# A nanobody at the helical face of a DUF721 protein

The starting design was a 124-residue nanobody, modelled against a largely helical surface of a bacterial DUF721 domain-containing protein.

Target sequence: MSWNSFKNLAKQKTYQSHTWRQAKDSLVIEHANKLLLQMLGDQAENKAQVIYFKNKILTIAVLSDEVLARLTEDKEVFIAAINEHWQQSLVTDLHFLS

Starting nanobody sequence: QVQLVESGGGLVQAGGSLRLSCAASRRHSLLAIMAWFRQAPGKEREFVAKINLEDGSTTYGDSVKGRFTISRDNAEYLVYLQMDSLKPEDTAVYYCAAGHAPYGDISVSGFSYWGQGTQVTVSS

A model of the two together, with the target as the first chain:
């Protein structure tokens, strides 16, 4: 294997690893947004959205004090639903932007 | 939080019947499964029965098939365990459990919420 071929293979493996991590994080966010709708119902559509997932913390944008209160009260239920689905302790806390 | 409260335990003679109930303190749309486990003295907690809250499908442990029936109240997260043809071997503390993953692992680790248990004693 030539040096140039090795560098190209190394770049491709790095890109594929990064892409799979990004894809998994996107699936976690997508699933968490489905859970938000299930928990809050159609009335809460566009009043809360999971926007970011990093370091085991989901960041949720919240535009309603009522929705914020509901999510704060049911935070542990929401986290458990995510972690049970993925069978991993992926999420440990929520961060609200309001 | 989700809290589970069992009731209906007691002393019964072999061949008899008991009906256990489990009520969730709050209705949560995210709960997808409820189950019964039991633990006899000196033994590990054992799966008894589960019910999928979405489609009503049920699964039973081998030692109770044909004798126990799990069911639910359609209006509430209220689940029952009808226990018929009871044997002394069924003597245990019975625990209600609930979780969010209806097709997940039936082990203890697959359930996030547990009741405190109700004693069932089957005398010979």
């Amino acid at each position: 294997m030539s040096w140039n071929s090795f560098k190209n293979l190394a770049k491709q493996k790095t890109y594929q690893s990064h892409t799979w991590r990004q894809a998994k994080d996107s699936l976690v966010i997508e699933h968490a947004n489905k859970l938000l709708l299930q928990m809050l119902g159609d009335q809460a559509e566009n009043k809360a959205q999971v926007i970011y997932f990093k370091n085991k913390i989901l960041t949720i944008a919240v535009l309603s004090d009522e929705v914020l209160a509901r999510l704060t009260e049911d935070k542990e239920v929401f986290i458990a639903a995510i972690n049970e689905h993925w069978q991993q302790s992926l999420v440990t806390d929520l961060h609200f932007l309001s | 939080q989700v809290q589970l409260v069992e009731s209906g335990g007691g002393l019964v003679q072999a061949g008899g019947s008991l009906r256990l109930s489990c009520a969730a303190s709050r209705r949560h749309s995210l709960l997808a499964i409820m189950a019964w486990f039991r633990q006899a003295p000196g033994k590990e907690r054992e799966f008894v029965a589960k019910i999928n809250l979405e489609d009503g499908s049920t699964t039973y442990g081998d030692s109770v098939k044909g004798r126990f029936t799990i069911s639910r109240d359609n209006a509430e997260y209220l689940v029952y365990l009808q226990m018929d043809s009871l044997k002394p071997e069924d003597t245990a503390v019975y625990y209600c459990a609930a979780g969010h993953a209806p097709y997940g692992d039936i082990s203890v680790s697959g359930f996030s919420y547990w009741g405190q248990g109700t004693q069932v004693t089957v005398s010979s």

All structures and binding effects described here were computed, not measured in a laboratory. Residues are numbered sequentially along each chain, not by an antibody convention.

In the nanobody's CDR1 loop, Arg26 formed salt bridges with target Glu73 and Asp74, Ser29 hydrogen-bonded to target Gln38, and Leu30 lay against target Gln38, Met39, Val77 and Phe78. CDR3 converged on target Glu84, which hydrogen-bonded to the binder's His100, Ala101 and Ser112. From the framework, Gln1 reached target Glu76.

## Y113F

Binder Tyr113, in CDR3, grazed target Val77 and Ala80. The Y113F mutant was predicted to bind worse than the starting design and was set aside. It had no reliable placement on the target. Only a hydroxyl had been removed, and the tyrosine's light contacts did not explain why that mattered.

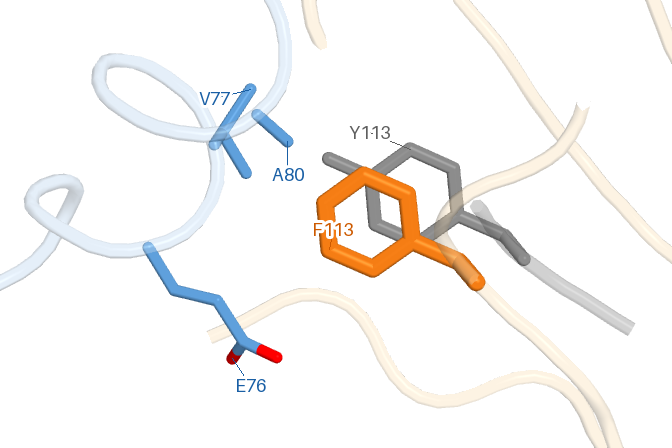
Y113F near target Glu76, Val77 and Ala80, with the old side chain in gray, the new one in orange and target residues in blue. The close-ups each come from a single predicted structure, whose polar contacts are dashed; a bond that most other predictions lack is treated as absent in the text.

## H100F

Binder His100 rested on target Ala80, Ala81 and Glu84, with a backbone hydrogen bond to the glutamate. With H100F, the nanobody was predicted to bind better, and this mutant became the current lead.

Phenylalanine kept those contacts and also reached target Val77. A nonpolar ring probably suited this patch of valine and alanines better than a polar imidazole. Elsewhere, binder Ser109 gained hydrogen bonds to target Gln87, while binder Ser29 lost its bond to the backbone of target Gln38.

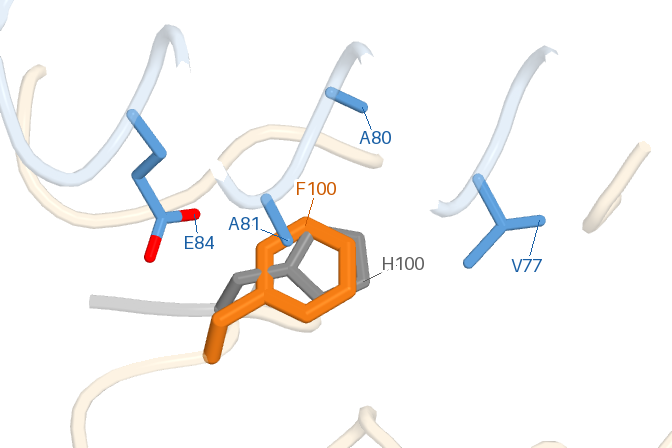
H100F beside target Val77, Ala80, Ala81 and Glu84.

## S29P/Y103N

In the current lead, Ser29 of CDR1 only brushed target Gln38 and Met39, and Tyr103 of CDR3 had no lasting contact. The S29P/Y103N mutant was predicted to bind better, so both substitutions were carried forward.

Pro29 touched the same residues just as lightly, and Asn103 stayed off the target. Proline may have steadied CDR1 by restricting its backbone, but the contacts did not account for the gain, and neither substitution was tested alone.

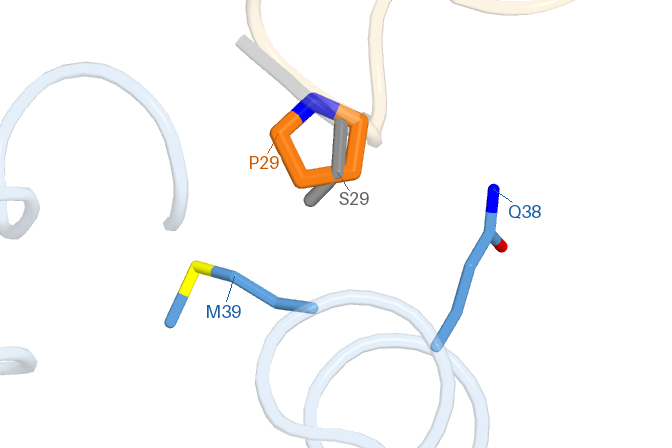
S29P beside target Gln38 and Met39.

## A101N/G104A

Both positions lay in CDR3, where Ala101 made a backbone hydrogen bond to target Glu84 and Gly104 had no regular partner. Predicted binding was about the same for A101N/G104A, and the current lead stayed. Asn101 merely skimmed the glutamate and Ala104 made no consistent contact, suggesting that the lost hydrogen bond was dispensable or compensated.

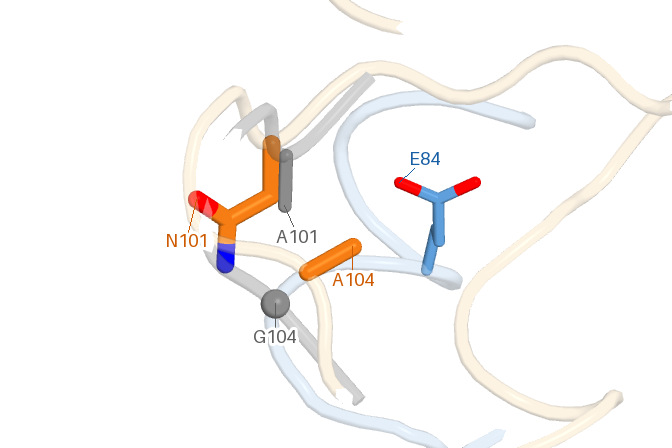
A101N and G104A, with target Glu84.

## L30F/S112D

Binder Leu30 lay against target Gln38 and Met39, while binder Ser112 hydrogen-bonded to target Glu84 through both backbone and side chain. The L30F/S112D mutant was predicted to bind far worse and was dropped.

No dependable complex emerged. A rigid phenyl ring may have fitted poorly in the leucine's place, and aspartate would have brought a negative charge next to the target's glutamate. Either could have been responsible.

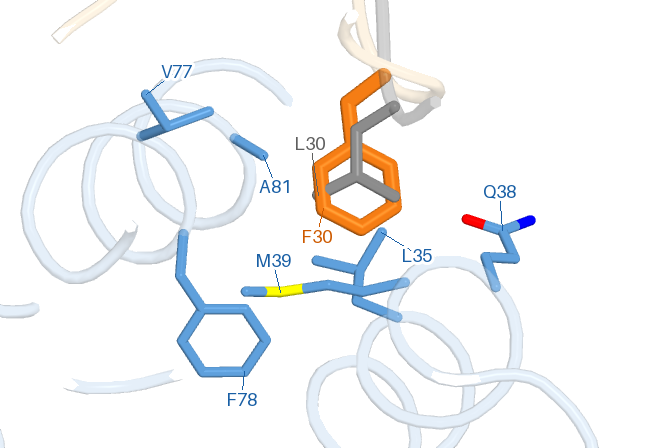
L30F among target Leu35, Gln38, Met39, Val77, Phe78 and Ala81.

## F100V/G110N

Binder Phe100 covered target Val77, Ala80, Ala81 and Glu84, and Gly110, also in CDR3, lightly touched target Glu84 and Gln87. Making the F100V/G110N substitutions gave a mutant predicted to bind far worse than the current lead.

Its position on the target was uncertain. Valine, though hydrophobic, was probably too short to cover the same surface, but the asparagine could also have contributed.

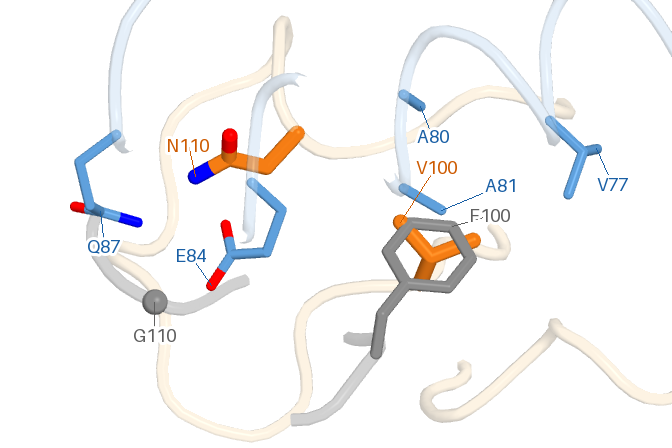
F100V and G110N, with target Val77, Ala80, Ala81, Glu84 and Gln87.

## H28I/A98S/S109Y

In CDR1, His28 leaned on target Met39 and Val77 and hydrogen-bonded to target Asp74. In CDR3, Ala98 grazed target Glu84, and Ser109 hydrogen-bonded to target Gln87. The H28I/A98S/S109Y mutant was predicted to bind far worse, leaving the current lead in place.

The model found no convincing arrangement for it. Losing the flat ring at position 28 or disturbing CDR3 might have been the cause, but the three effects could not be separated.

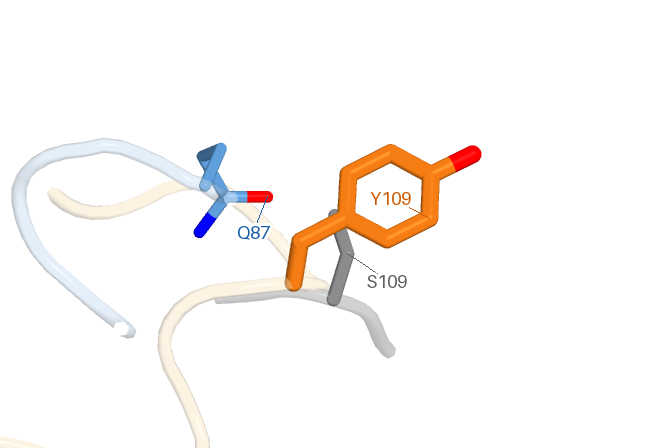
S109Y near target Gln87, with the mutant laid onto the earlier design's pose.

## D105P

Binder Asp105 sat in CDR3 without a persistent target contact. The D105P mutant was predicted to bind worse and was not kept. Proline did not engage the target either, so the contacts offered no explanation. Its backbone constraint may have altered the loop that presented the neighbouring interface residues.

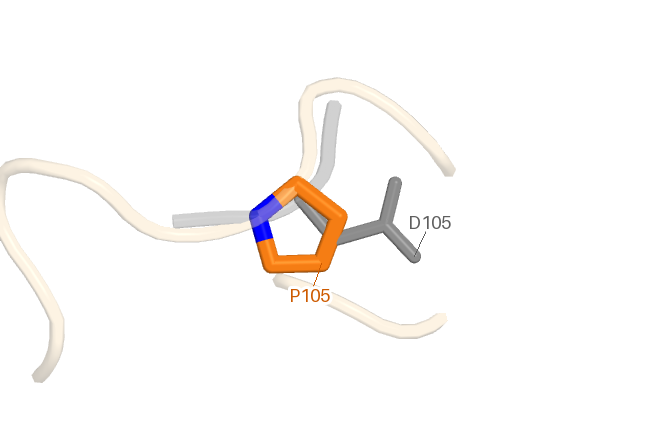
D105P, with no target residue close enough to be drawn.

## S112N

Binder Ser112 held target Glu84 through backbone and side-chain hydrogen bonds. On its own, S112N produced a mutant predicted to bind far worse, and the serine was retained.

The complex could no longer be placed with confidence. Asparagine can donate hydrogen bonds, but it is larger and positions its donor differently. Together with the earlier aspartate mutant, this suggested that the site needed serine's compact hydroxyl.

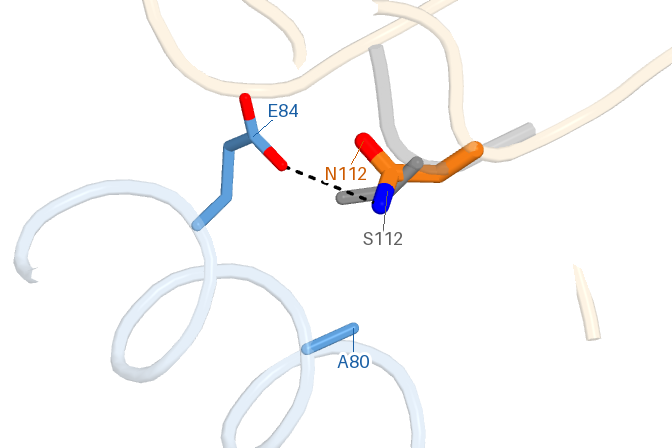
S112N beside target Ala80 and Glu84.

## H28Y/P29A/S109R

Binder His28 contacted target Met39, Asp74 and Val77, Pro29 brushed target Gln38 and Met39, and Ser109 hydrogen-bonded to target Gln87. The H28Y/P29A/S109R mutant was predicted to bind about as well as the current lead and did not replace it.

Tyr28 rested on target Val77 without the bond to Asp74, Ala29 skimmed target Met39, and Arg109 kept just the backbone bond to target Gln87. Binder Tyr113 also settled against target Ala80. The lost side-chain hydrogen bonds thus appeared nonessential, although gains and losses may have cancelled.

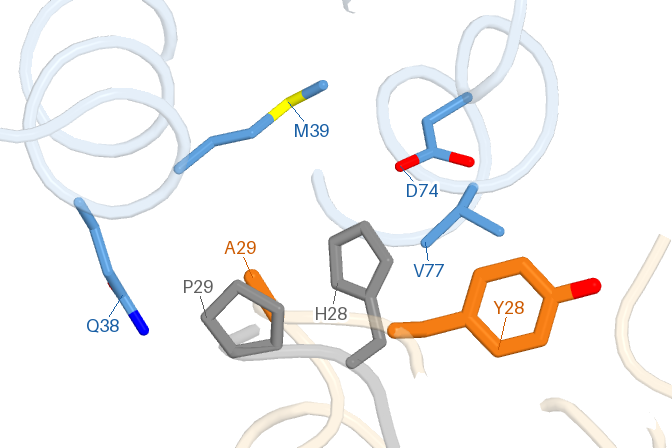
H28Y and P29A, with target Gln38, Met39, Asp74 and Val77.

## G104A/G110A

Of these two CDR3 glycines, Gly104 had no stable contact and Gly110 lay at the edge of target Glu84 and Gln87. With G104A/G110A, the nanobody was predicted to bind far worse, and the current lead stood.

No well-defined complex was obtained. Because G104A had been tolerated alongside A101N, position 110 was the likelier cause. A methyl group offered little to the polar target residues there, though the contacts did not explain so large a loss.

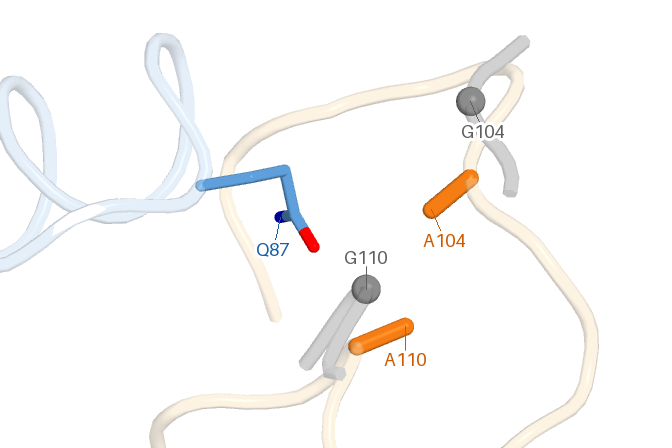
G110A and G104A, with target Gln87.

## H28Y/G104A/G110R

Binder His28 touched target Met39 and Val77 and hydrogen-bonded to Asp74. Binder Gly104 was clear of the target, and Gly110 had only glancing contact with target Glu84 and Gln87. The H28Y/G104A/G110R mutant was predicted to bind better and took over as the current lead.

Tyr28 again lay on target Val77, and Ala104 remained unengaged. Arg110 hydrogen-bonded to the backbone of target Glu84 and His85 and lay along Gln87. Its long, positively charged side chain plausibly suited the carbonyls at this helix end. The other two substitutions had appeared in neutral mutants, which pointed toward the arginine without isolating its effect.

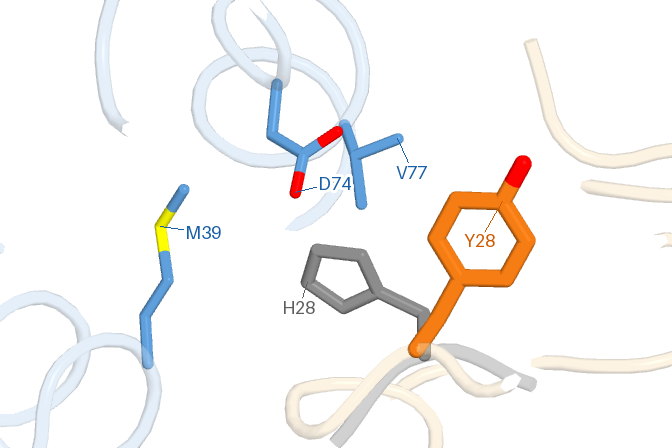
H28Y beside target Met39, Asp74 and Val77.

## P29W/L30F

In the current lead, Pro29 made a backbone hydrogen bond to target Gln38, and Leu30 nestled among target Leu35, Gln38, Met39 and Phe78. The P29W/L30F mutant was predicted to bind far worse and was discarded.

It lacked a trustworthy binding geometry, as had the earlier mutant containing L30F. Adjacent bulky rings may have crowded CDR1 against the target, although neither was examined separately.

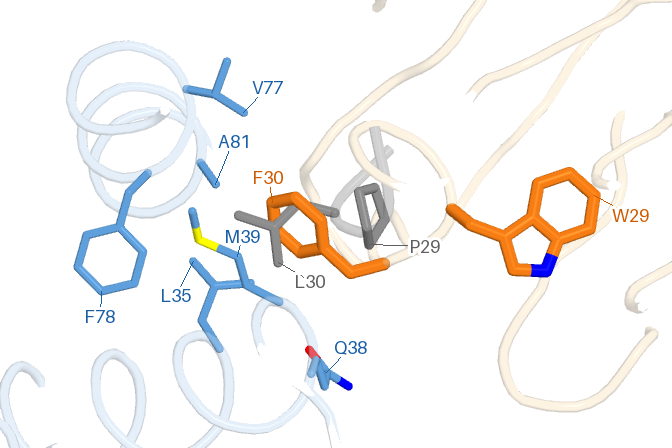
L30F and P29W, with target Leu35, Gln38, Met39, Val77, Phe78 and Ala81.

## I33V/A101N

Binder Ile33, in CDR1, made no sustained target contact, and Ala101 now only grazed target Glu84. Combining I33V/A101N yielded a mutant predicted to bind better, which became the current lead.

Val33 stayed off the target and Asn101 touched the glutamate just as lightly, so the contacts did not reveal the cause. A subtle adjustment of the loops was possible, but neither substitution could be credited alone.

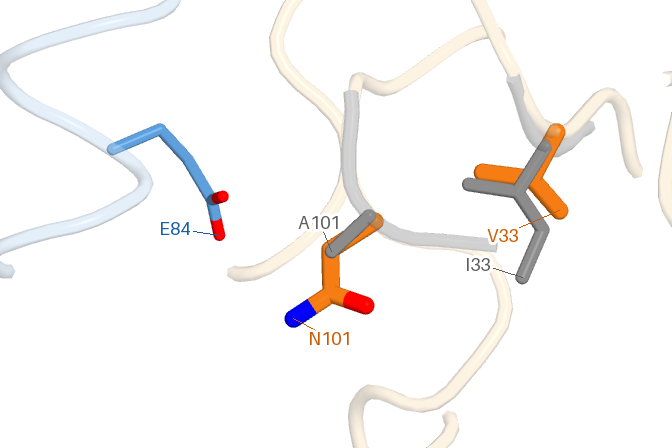
A101N and I33V, with target Glu84.

## F100L/R110S

Binder Phe100 spanned target Val77, Ala80, Ala81 and Glu84, and Arg110 by now formed a salt bridge with that glutamate. The F100L/R110S mutant was predicted to bind far worse and was not adopted.

Leu100 covered only the target's alanines, and Ser110 had no lasting contact. Binder Arg26 gained packing against target Glu73, evidently too little to compensate. Reduced nonpolar coverage and the missing charge pair probably both contributed.

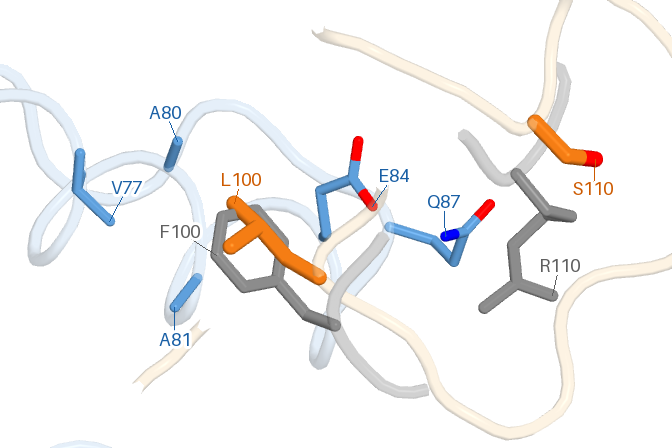
F100L and R110S, with target Val77, Ala80, Ala81, Glu84 and Gln87.

## L30G/N101D/R110N

Binder Leu30 sat among target Leu35, Gln38, Met39 and Phe78, Asn101 skimmed target Glu84, and Arg110 paired with its charge. With L30G/N101D/R110N, the nanobody was predicted to bind far worse, and the current lead was kept.

No credible placement resulted. Glycine removed a hydrophobic anchor, aspartate added negative charge near target Glu84, and asparagine could not replace the salt bridge. Any of these might have caused the decline.

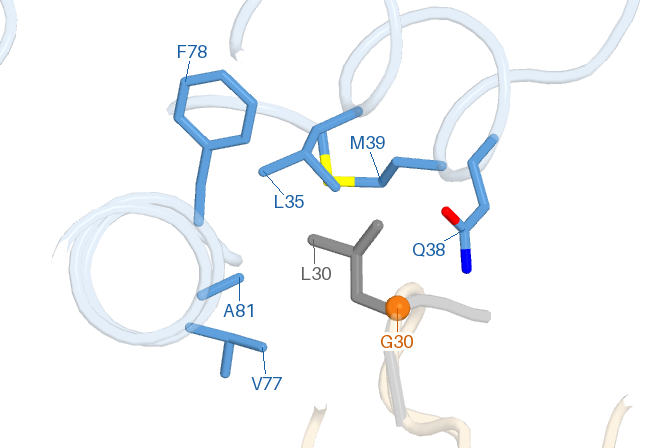
L30G amid target Leu35, Gln38, Met39, Val77, Phe78 and Ala81, with the mutant laid onto the earlier design's pose.

## The resulting design

The best design overall carried H28Y/S29P/I33V/H100F/A101N/Y103N/G104A/G110R. It was predicted to bind far better than the starting nanobody, with a confidently modelled interface.

Final nanobody sequence: QVQLVESGGGLVQAGGSLRLSCAASRRYPLLAVMAWFRQAPGKEREFVAKINLEDGSTTYGDSVKGRFTISRDNAEYLVYLQMDSLKPEDTAVYYCAAGFNPNADISVSRFSYWGQGTQVTVSS

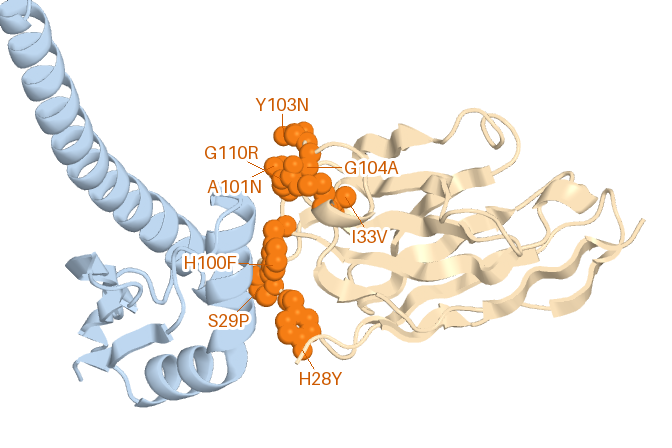
The whole final complex, with the target pale blue, the binder pale orange and side chains that differ from the start as orange spheres.

## What this target wants from a binder

The predictions favor a hydrophobic centre flanked by positive charges. Binder position 30 suited leucine, against target Leu35, Gln38, Met39 and Phe78, and position 100 suited phenylalanine, across target Val77, Ala80, Ala81 and Glu84. Binder Tyr28 and Pro29 added contact with target Val77 and Met39, respectively, but appeared more replaceable. At the flanks, binder Arg26, which was never varied, paired with target Glu73 and Asp74, while binder Arg110 paired with target Glu84.

The predictions also favor keeping the binder's Ser112, Tyr113 and Asp105, since a single substitution at each weakened modelled binding. On the less direct evidence of combined mutants, they argue against phenylalanine or glycine at binder position 30, smaller aliphatic side chains at 100, alanine, serine or asparagine at 110, and new negative charge near target Glu84.